The starting design was an antibody Fv set against the small ribosomal subunit protein eS24 from Thermoproteota, with its heavy chain beside a helix and loop and its light chain across several strands. All structures and effects on binding described here came from computation rather than experiment. Numbering is sequential along each chain.

Target: MNIVLLEQKLGKVGYTSNIAEGVTATVVDEKLNKLLGRLEVIILIDHMTTGTPSRATIRDFVARLYDIDPQLVIVKEILSEFGRGRSKAHIHIYESFERLRLLEPKYILRRHGIQV

Starting design: VH: DVQLQESGPSLVKPSQTLSLTCSVTGDSITNGLWSWIRKFPGNRLEYMGYVRYRRSAEYNPSLKSRISITRDTSKNQYYLDLNSVTTEDTATYYCANRNGSYWGQGTLVTVSA VL: DIVLTQSPATLSVTPGNSVSLSCRASQSVGYGLHWYQQKSHESPRLLIKAASTLASGIPSRFSGSGSGTDFTLSINSVETEDFGMYFCQQLYIDLSTFGGGTKLEIK

A model of the two together, with the target as the first chain:
């Protein structure tokens, strides 16, 4: 059983990267939920000249930034802001795949290609 | 509730080492990055450096020759040592997490003969 | 390395009026910029996270905007408790830096 020490991954607020052509993402907030074994992250995405990026693109960016297996990353929701090429993504990063499967609802698991 | 509290001397003589402790409650210092920041008379803030659990500290280049930031996870404390101080090191010293959500109350350290 | 320039250095305002404070970065920091308020004898208080996100417990009369190199903190209808120092901070890289501050004072 390989459990990620999520507390050691904190400190990424402010980090910004181009995650696709014309799309930048910045970490806005991090909250460690020790009881649920997950890190809850808010990402601000600027996509002024393009559409909202895919969940896969966001998932891959988060996995690279936090140096974690993409299978432990759930893109919970993506909310677009009115009149702007800007979105917020709410992300859950789990300490283990077992915890992820236990806590996320089936429709979220299916959305991420996880067998239920 | 996460709380940070600075402690140490309020007066240090020139050429000595300024040593401060940050005591953290409500969270473990193994979580993320922990910083020292100082505010000079005249309201200028300077980021001094940070420490993380498994790595060496990183320091502001202007201080690198005289600064050390260390930690003791068993006491849940981290420390600032600033060597060879001068009166220009007179400032209020803060500990804070890097994300900026938690700050200590600050401690004024005066460097004077 | 990343220099943040705040302007004006001092801003005098009558309570009830609105103000804007500027922070300019010497290179792009994306949205990686925080705003703080610091009153006399207090530690800095986080107001705005990542350019535009209001921190928990902060009144909605505070707002932030901008990205890249040009950032603005806006205070709609300044109240007497708002007087004090305001700082921007870049978190784009691990070794953060602060702006020189803007003093908001009563006119």
């Amino acid at each position: 059983m390989n459990i990620v020490l999520l507390e050691q991954k904190l400190g990424k607020v402010g980090y910004t990267s181009n995650i696709a052509e014309g799309v930048t993402a910045t970490v806005v907030d991090e909250k460690l939920n020790k009881l649920l074994g997950r890190l809850e992250v808010i990402i601000l995405i600027d996509h002024m000249t393009t559409g909202t990026p895919s969940r896969a693109t966001i998932r891959d960016f988060v996995a690279r930034l936090y140096d974690i297996d993409p299978q432990l990353v759930i893109v919970k929701e993506i909310l677009s802001e009115f009149g702007r090429g800007r979105s917020k993504a709410h992300i859950h990063i789990y300490e283990s795949f077992e915890r992820l499967r236990l806590l996320e609802p089936k429709y979220i698991l299916r959305r991420h290609g996880i067998q239920v | 509730d996460v709380q940070l509290q600075e402690s140490g001397p309020s007066l240090v003589k020139p050429s000595q080492t300024l040593s401060l402790t940050c005591s953290v409650t409500g969270d473990s210092i193994t979580n993320g990055l922990w910083s020292w920041i100082r505010k000079f008379p005249g309201n200028r803030l300077e980021y001094m450096g940070y420490v993380r659990y498994r790595r060496s500290a990183e320091y502001n280049p202007s201080l690198k020759s005289r600064i050390s930031i260390t930690r003791d996870t068993s006491k849940n404390q981290y420390y600032l040592d600033l060597n060879s101080v001068t009166t220009e090191d007179t400032a209020t010293y803060y500990c804070a997490n890097r994300n900026g959500s938690y700050w200590g109350q600050g401690t004024l350290v005066t460097v004077s003969a | 390395d990343i220099v943040l320039t705040q302007s004006p250095a001092t801003l005098s305002v009558t309570p009830g009026n609105s103000v804007s404070l500027s922070c300019r970065a010497s290179q792009s920091v994306g949205y990686g910029l925080h705003w703080y308020q610091q009153k006399s004898h207090e530690s800095p208080r986080l107001l705005i996270k990542a350019a535009s996100t209001l921190a928990s417990g902060i009144p909605s009369r505070f707002s932030g905007s901008g990205s890249g190199t040009d950032f603005t903190l806006s205070i709609n209808s300044v109240e007497t408790e708002d007087f004090g120092m305001y700082f921007c901070q870049q978190l784009y890289i691990d070794l953060s830096t602060f702006g020189g501050g803007t003093k908001l004072e009563i006119k």

Heavy N31, G32 and Y53 met the target helix at E7 and Q8, while heavy R98 and N99 engaged the loop around target V13. Light Y31 lay over target T26, L44 and D46, light A50 and T53 covered target V28, and CDR-L3 reached target V13, Y15 and T16. This design was the initial baseline, the best so far, from which each mutant was made and against which it was judged.

Heavy S28G was predicted to be damaging. The CDR-H1 serine had only grazed target K34, and glycine made no lasting contact. Heavy R98 also lost its hydrogen bond to the target G11 backbone, perhaps because a more flexible CDR-H1 unsettled neighboring loops.

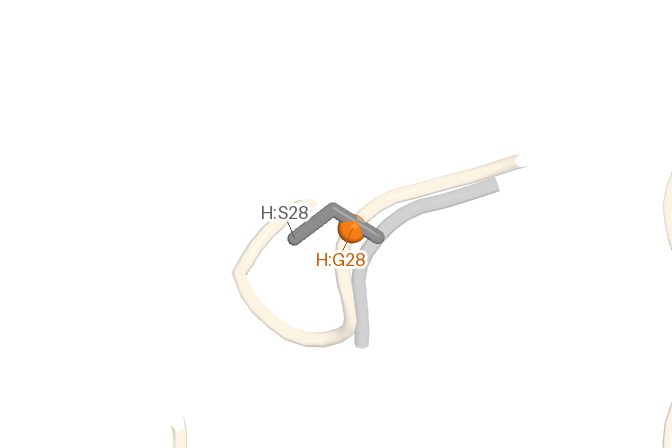
Heavy S28G, with the old side chain gray and the new one orange; target residues, blue in these close-ups, are too distant to appear here. In every panel, a dashed line is a polar contact in that particular model; a bond that most other predictions lack is treated as absent in the text.

Light Y31Q underperformed severely in silico. The CDR-L1 tyrosine had rested against target T26, L44 and D46 and hydrogen-bonded to D46, whereas the mutant could not be placed reliably. Glutamine can form hydrogen bonds but lacks a broad ring, suggesting that this strand surface needed the aromatic packing.

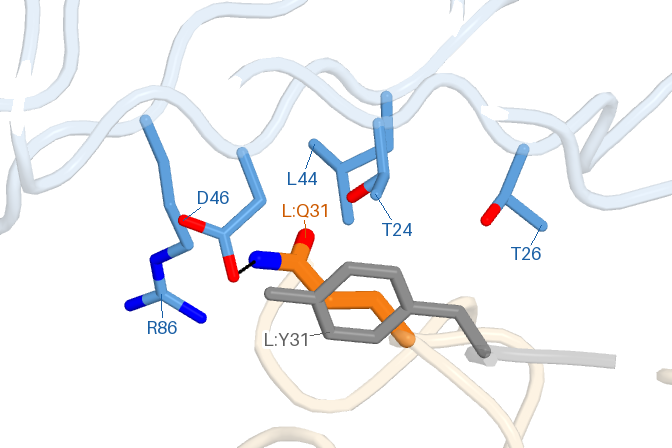
Light Y31Q beside target T26, L44 and D46.

Heavy L33M + light Y31F + light Y92W underperformed in the model. Light F31 kept the ring contacts, reached target R86 and made a backbone hydrogen bond to target T26, but had no hydroxyl for target D46. Heavy M33 settled against target G11, which leucine had only brushed, and light W92 stayed on target T16. The cost could not be assigned to any one mutation.

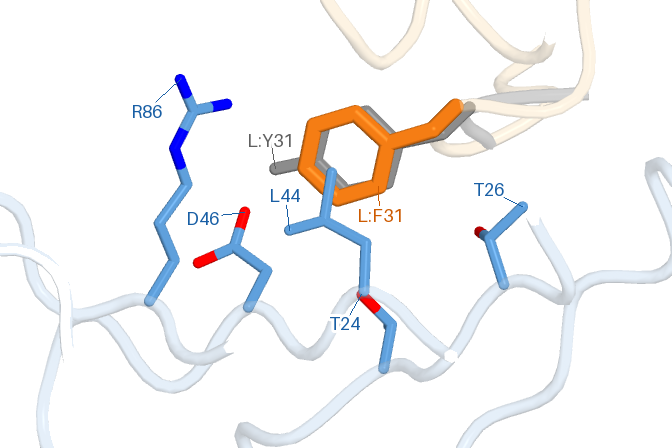
Light Y31F with target T26, L44, D46 and R86.

For heavy G32Q + heavy N99S + light Y31Q, the prediction was severe damage. No dependable pose emerged. The mutations affected a backbone hydrogen bond from heavy G32 to target E7, the contacts of heavy N99 with target V13 and E30, and the light Y31 ring. Since light Y31Q had been very costly alone, little could be learned about the other two.

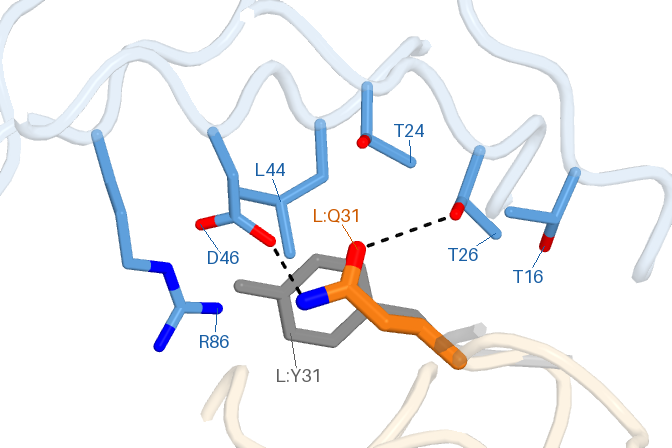
Light Y31Q near target T26, L44, D46 and R86.

Heavy N99D + light G30T + light S52N fell far below the baseline in silico. Its placement was uncertain. Heavy N99, in CDR-H3, had hydrogen-bonded to target E30, which an aspartate might repel. Light G30 and S52 had made only glancing contacts, but their replacements could also have contributed.

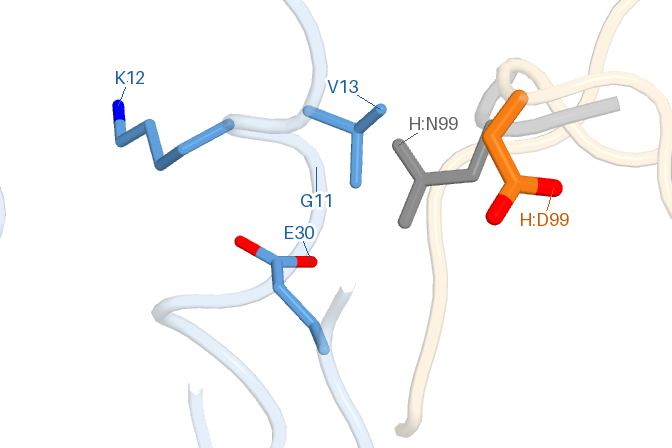
Heavy N99D, laid onto the earlier design's pose, with target V13 and E30.

Heavy T30V + heavy G32R + heavy N99L was predicted to be highly damaging. The model found no convincing pose. Leucine could not reproduce the hydrogen bond from heavy N99 to target E30, and arginine added bulk where heavy G32 had approached target E7. Heavy T30 had been peripheral, and the effects were not separated.

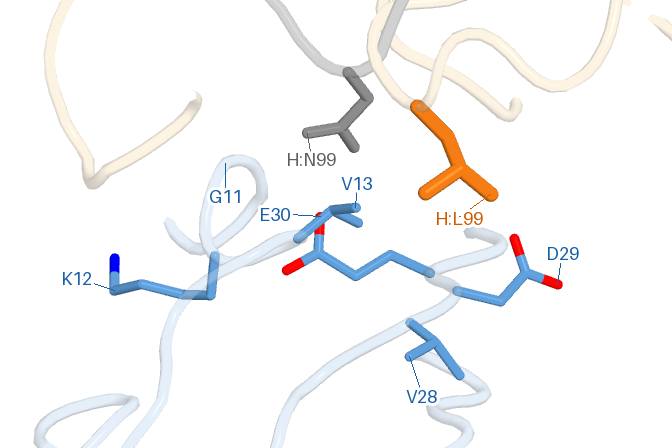
Heavy N99L among target G11, V13, V28 and E30.

Light I93N outperformed the baseline by a wide margin in silico and replaced it. The CDR-L3 isoleucine had had no stable contact, whereas asparagine formed a backbone-to-backbone hydrogen bond with target T16. The small polar residue may have let the loop lie closer along that strand. Heavy R55 gained a salt bridge to target D67, and heavy N99 exchanged its bond to target E30 for one to the target V13 backbone. Hydrogen bonds from heavy R98 to target V13 and light Y31 to target D46 were lost.

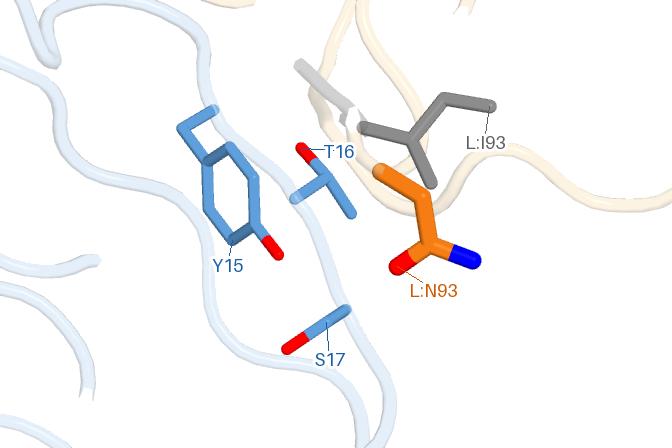
Light I93N with target Y15, T16 and S17, the old binder laid onto the new pose.

Heavy R55Y + heavy R98K + light N93Y underperformed badly in the calculation. No pose could be trusted. Tyrosine at heavy 55 removed the charge paired with target D67, lysine at heavy 98 changed the group bonded to the target G11 backbone, and light 93 became bulky again beside target T16. Any of these could have been responsible.

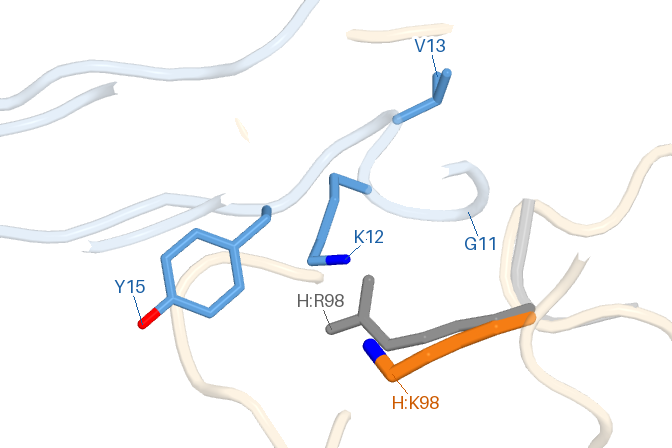
Heavy R98K, laid onto the earlier design's pose, near target G11, K12 and V13.

Light T53Y was predicted to be advantageous and was carried forward. Both residues at this CDR-L2 position contacted target V28. The partner was unchanged, but the larger ring plausibly covered more of this hydrophobic strand residue.

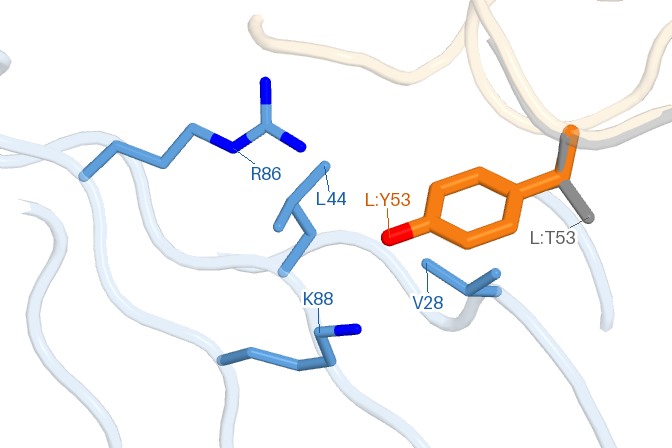
Light T53Y with target V28, L44, R86 and K88.

With light V29L, the mutant underperformed in silico. Valine had skimmed target T16, and leucine added only faint contact with target T24 and T26. Heavy N99 regained its bond to target E30, but light G32 lost a backbone hydrogen bond to target T16, hinting that the longer side chain shifted CDR-L1.

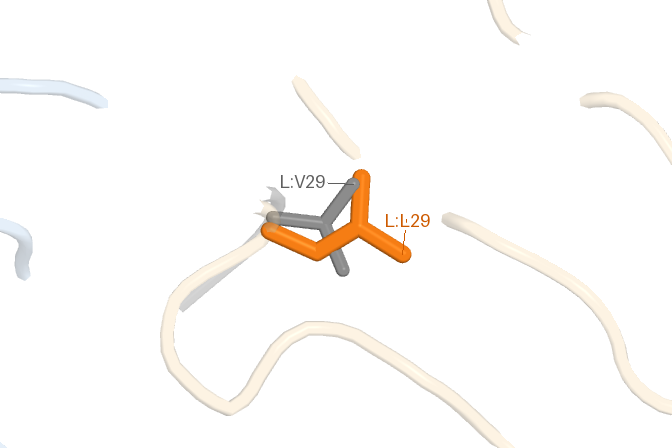
Light V29L, with no target residue close enough to be drawn.

Heavy R52Q was predicted to be tolerated, with no clear gain, and was not kept. The CDR-H2 arginine had made no persistent contact, while glutamine hydrogen-bonded to the target Q8 backbone. Such a bond may merely have replaced one to water.

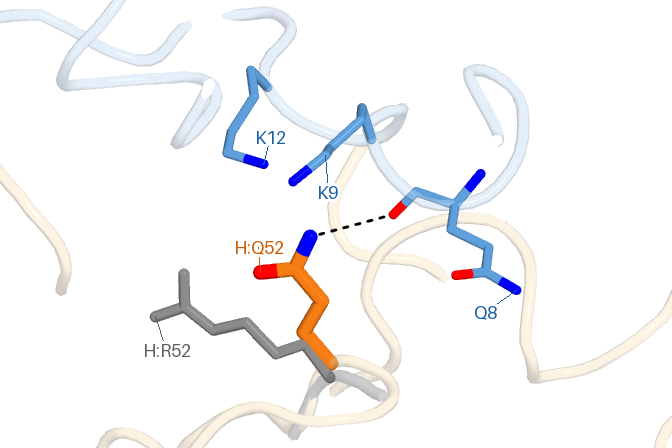
Heavy R52Q near target Q8, K9 and K12.

Light G30H roughly matched the baseline in silico and was not adopted. Where glycine had had little contact, histidine leaned on target T24 and hydrogen-bonded to it and to target D46. Heavy N99 bonded to target E30, but light Y31 lost its backbone bond to target T26, so gains and losses may have cancelled.

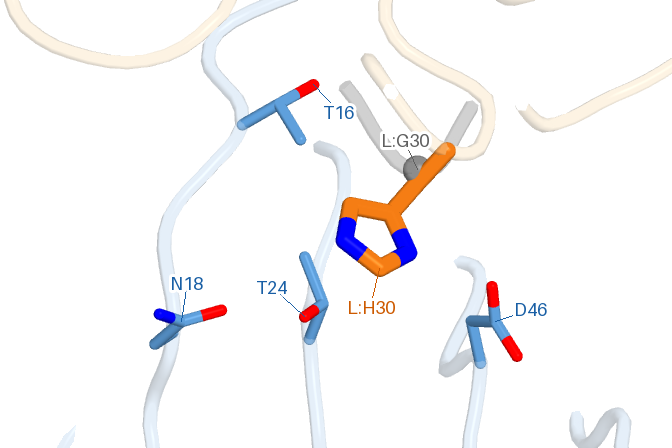
Light G30H with target T16, T24 and D46.

Severe damage was predicted for heavy G32Y + heavy L33S + light Y53W. The complex was not modelled with confidence. Tyrosine might have crowded the backbone contact with target E7, serine offered less surface than leucine to target G11, and tryptophan enlarged the ring over target V28. Their individual costs remained unknown.

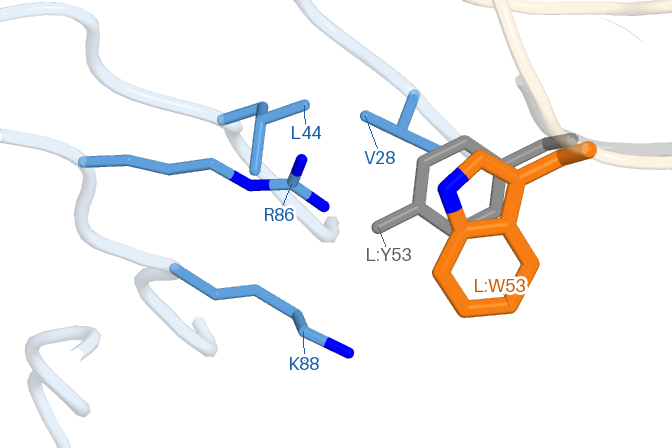
Light Y53W, laid onto the earlier design's pose, with target V28, L44 and K88.

Heavy Y53L was neutral in silico, leaving the baseline unchanged. Leucine sat against target Q8 as tyrosine had, suggesting that this helix contact did not require an aromatic ring.

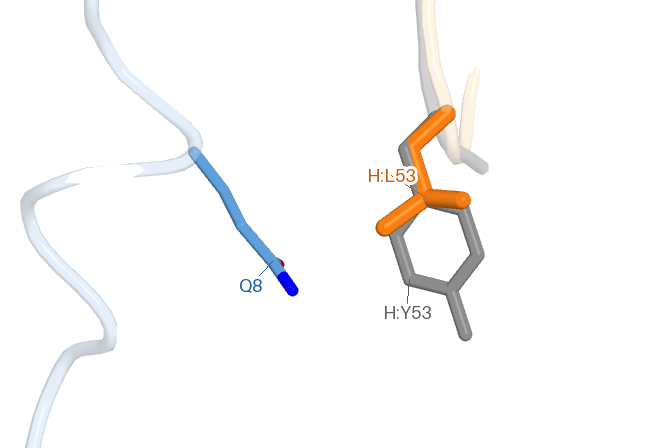
Heavy Y53L beside target Q8.

Heavy N99Q + light V29L + light K49Y outperformed the baseline in the model and succeeded it. At framework position light 49, tyrosine gave up a salt bridge to target D29 but covered target V28 as well as V13. Heavy Q99 still touched target V13, without asparagine's bonds to the target K12 and V13 backbone, and light L29 remained marginal. Light H34 gained a hydrogen bond to the target G14 backbone, and light Y53 one to target K88. Heavy G32, heavy R98 and light Y31 lost bonds to target E7, G11 and T26, respectively. Better hydrophobic coverage was a plausible explanation, although neither light K49Y nor heavy N99Q was tested alone, and light V29L had earlier been unfavorable by itself.

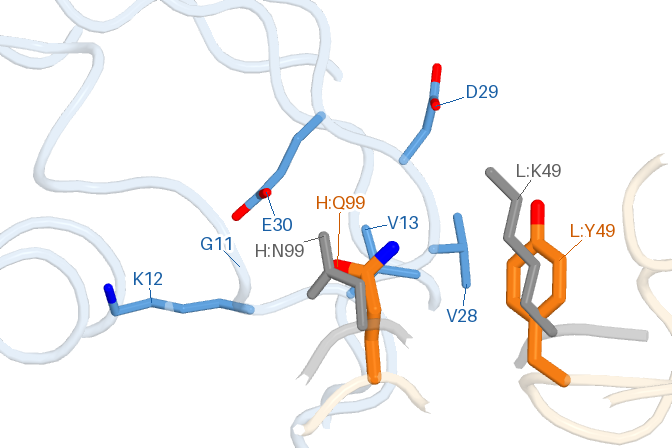
Heavy N99Q and light K49Y around target V13, V28, D29 and E30.

Light G30L was predicted to be strongly damaging. Glycine had lain just within reach of target T24 and D46, and the leucine mutant had no reliable pose. Because histidine had been tolerated on an earlier baseline, size alone seemed an insufficient explanation. A nonpolar side chain may have been poorly suited to these polar neighbors.

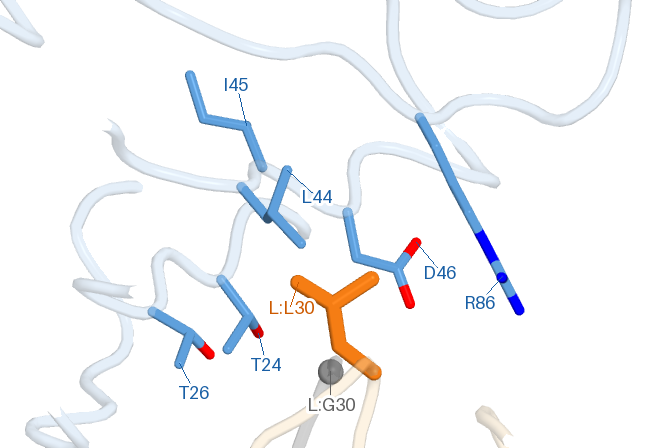
Light G30L near target T24, T26 and D46.

Heavy N31G + light G32R + light Y53F greatly underperformed in silico. Its binding mode was unresolved. Glycine removed a side chain resting on target E7, arginine added bulk where the light G32 backbone had bonded to target T26, and phenylalanine lacked the hydroxyl available to target K88. Crowding at light 32 was plausible but not isolated.

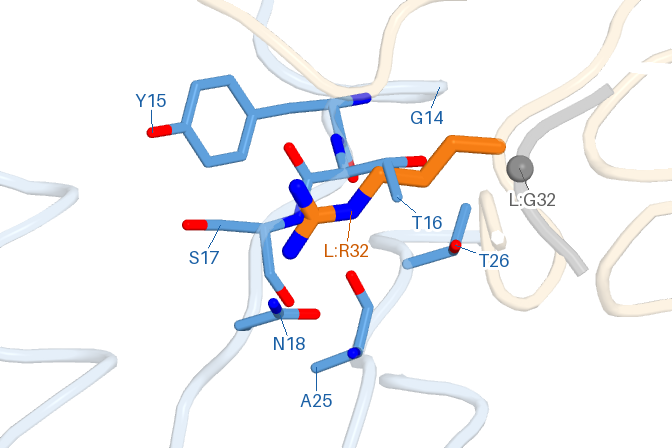
Light G32R, laid onto the earlier design's pose, among target G14, T16 and T26.

The best design carried heavy N99Q + light V29L + light K49Y + light T53Y + light I93N. It had a confidently modelled interface and far outperformed the starting design in silico.

Best design: VH: DVQLQESGPSLVKPSQTLSLTCSVTGDSITNGLWSWIRKFPGNRLEYMGYVRYRRSAEYNPSLKSRISITRDTSKNQYYLDLNSVTTEDTATYYCANRQGSYWGQGTLVTVSA VL: DIVLTQSPATLSVTPGNSVSLSCRASQSLGYGLHWYQQKSHESPRLLIYAASYLASGIPSRFSGSGSGTDFTLSINSVETEDFGMYFCQQLYNDLSTFGGGTKLEIK

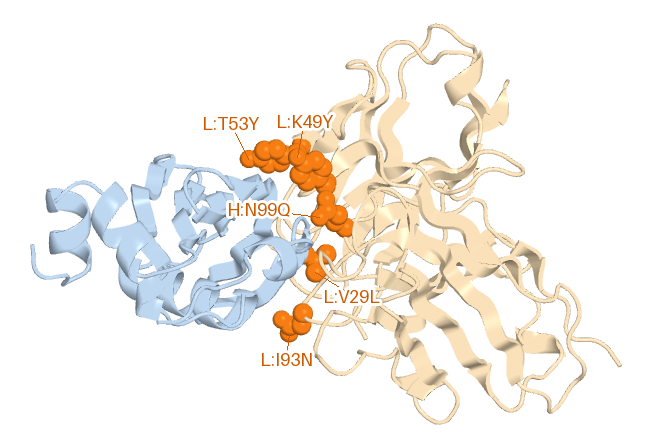
The whole final complex, with the target pale blue, the binder pale orange and side chains that differ from the start as orange spheres.

Overall, the predictions favored an interface carried by the light chain on the target strands. Asparagine at light 93 gave the clearest single gain and ultimately hydrogen-bonded to target Y15, T16 and S17, flanked by light L91 and Y92. Aromatic side chains were favored at light 31, over target L44, D46 and R86, and at light 53, over target V28. Tyrosine at light 49, spanning target V13 and V28, was supported only in combination. On the heavy chain, the best design kept a positive charge at 55 opposite target D67 and an amide at 99 beside target V13, while either tyrosine or leucine served at 53.

The predictions argued against glutamine at light 31, leucine at light 30 and glycine at heavy 28. Replacing heavy G32 or light G32 with larger residues also warranted caution, though that evidence came only from combined mutations. Added hydrogen bonds from heavy 52 or light 30 brought no clear predicted benefit.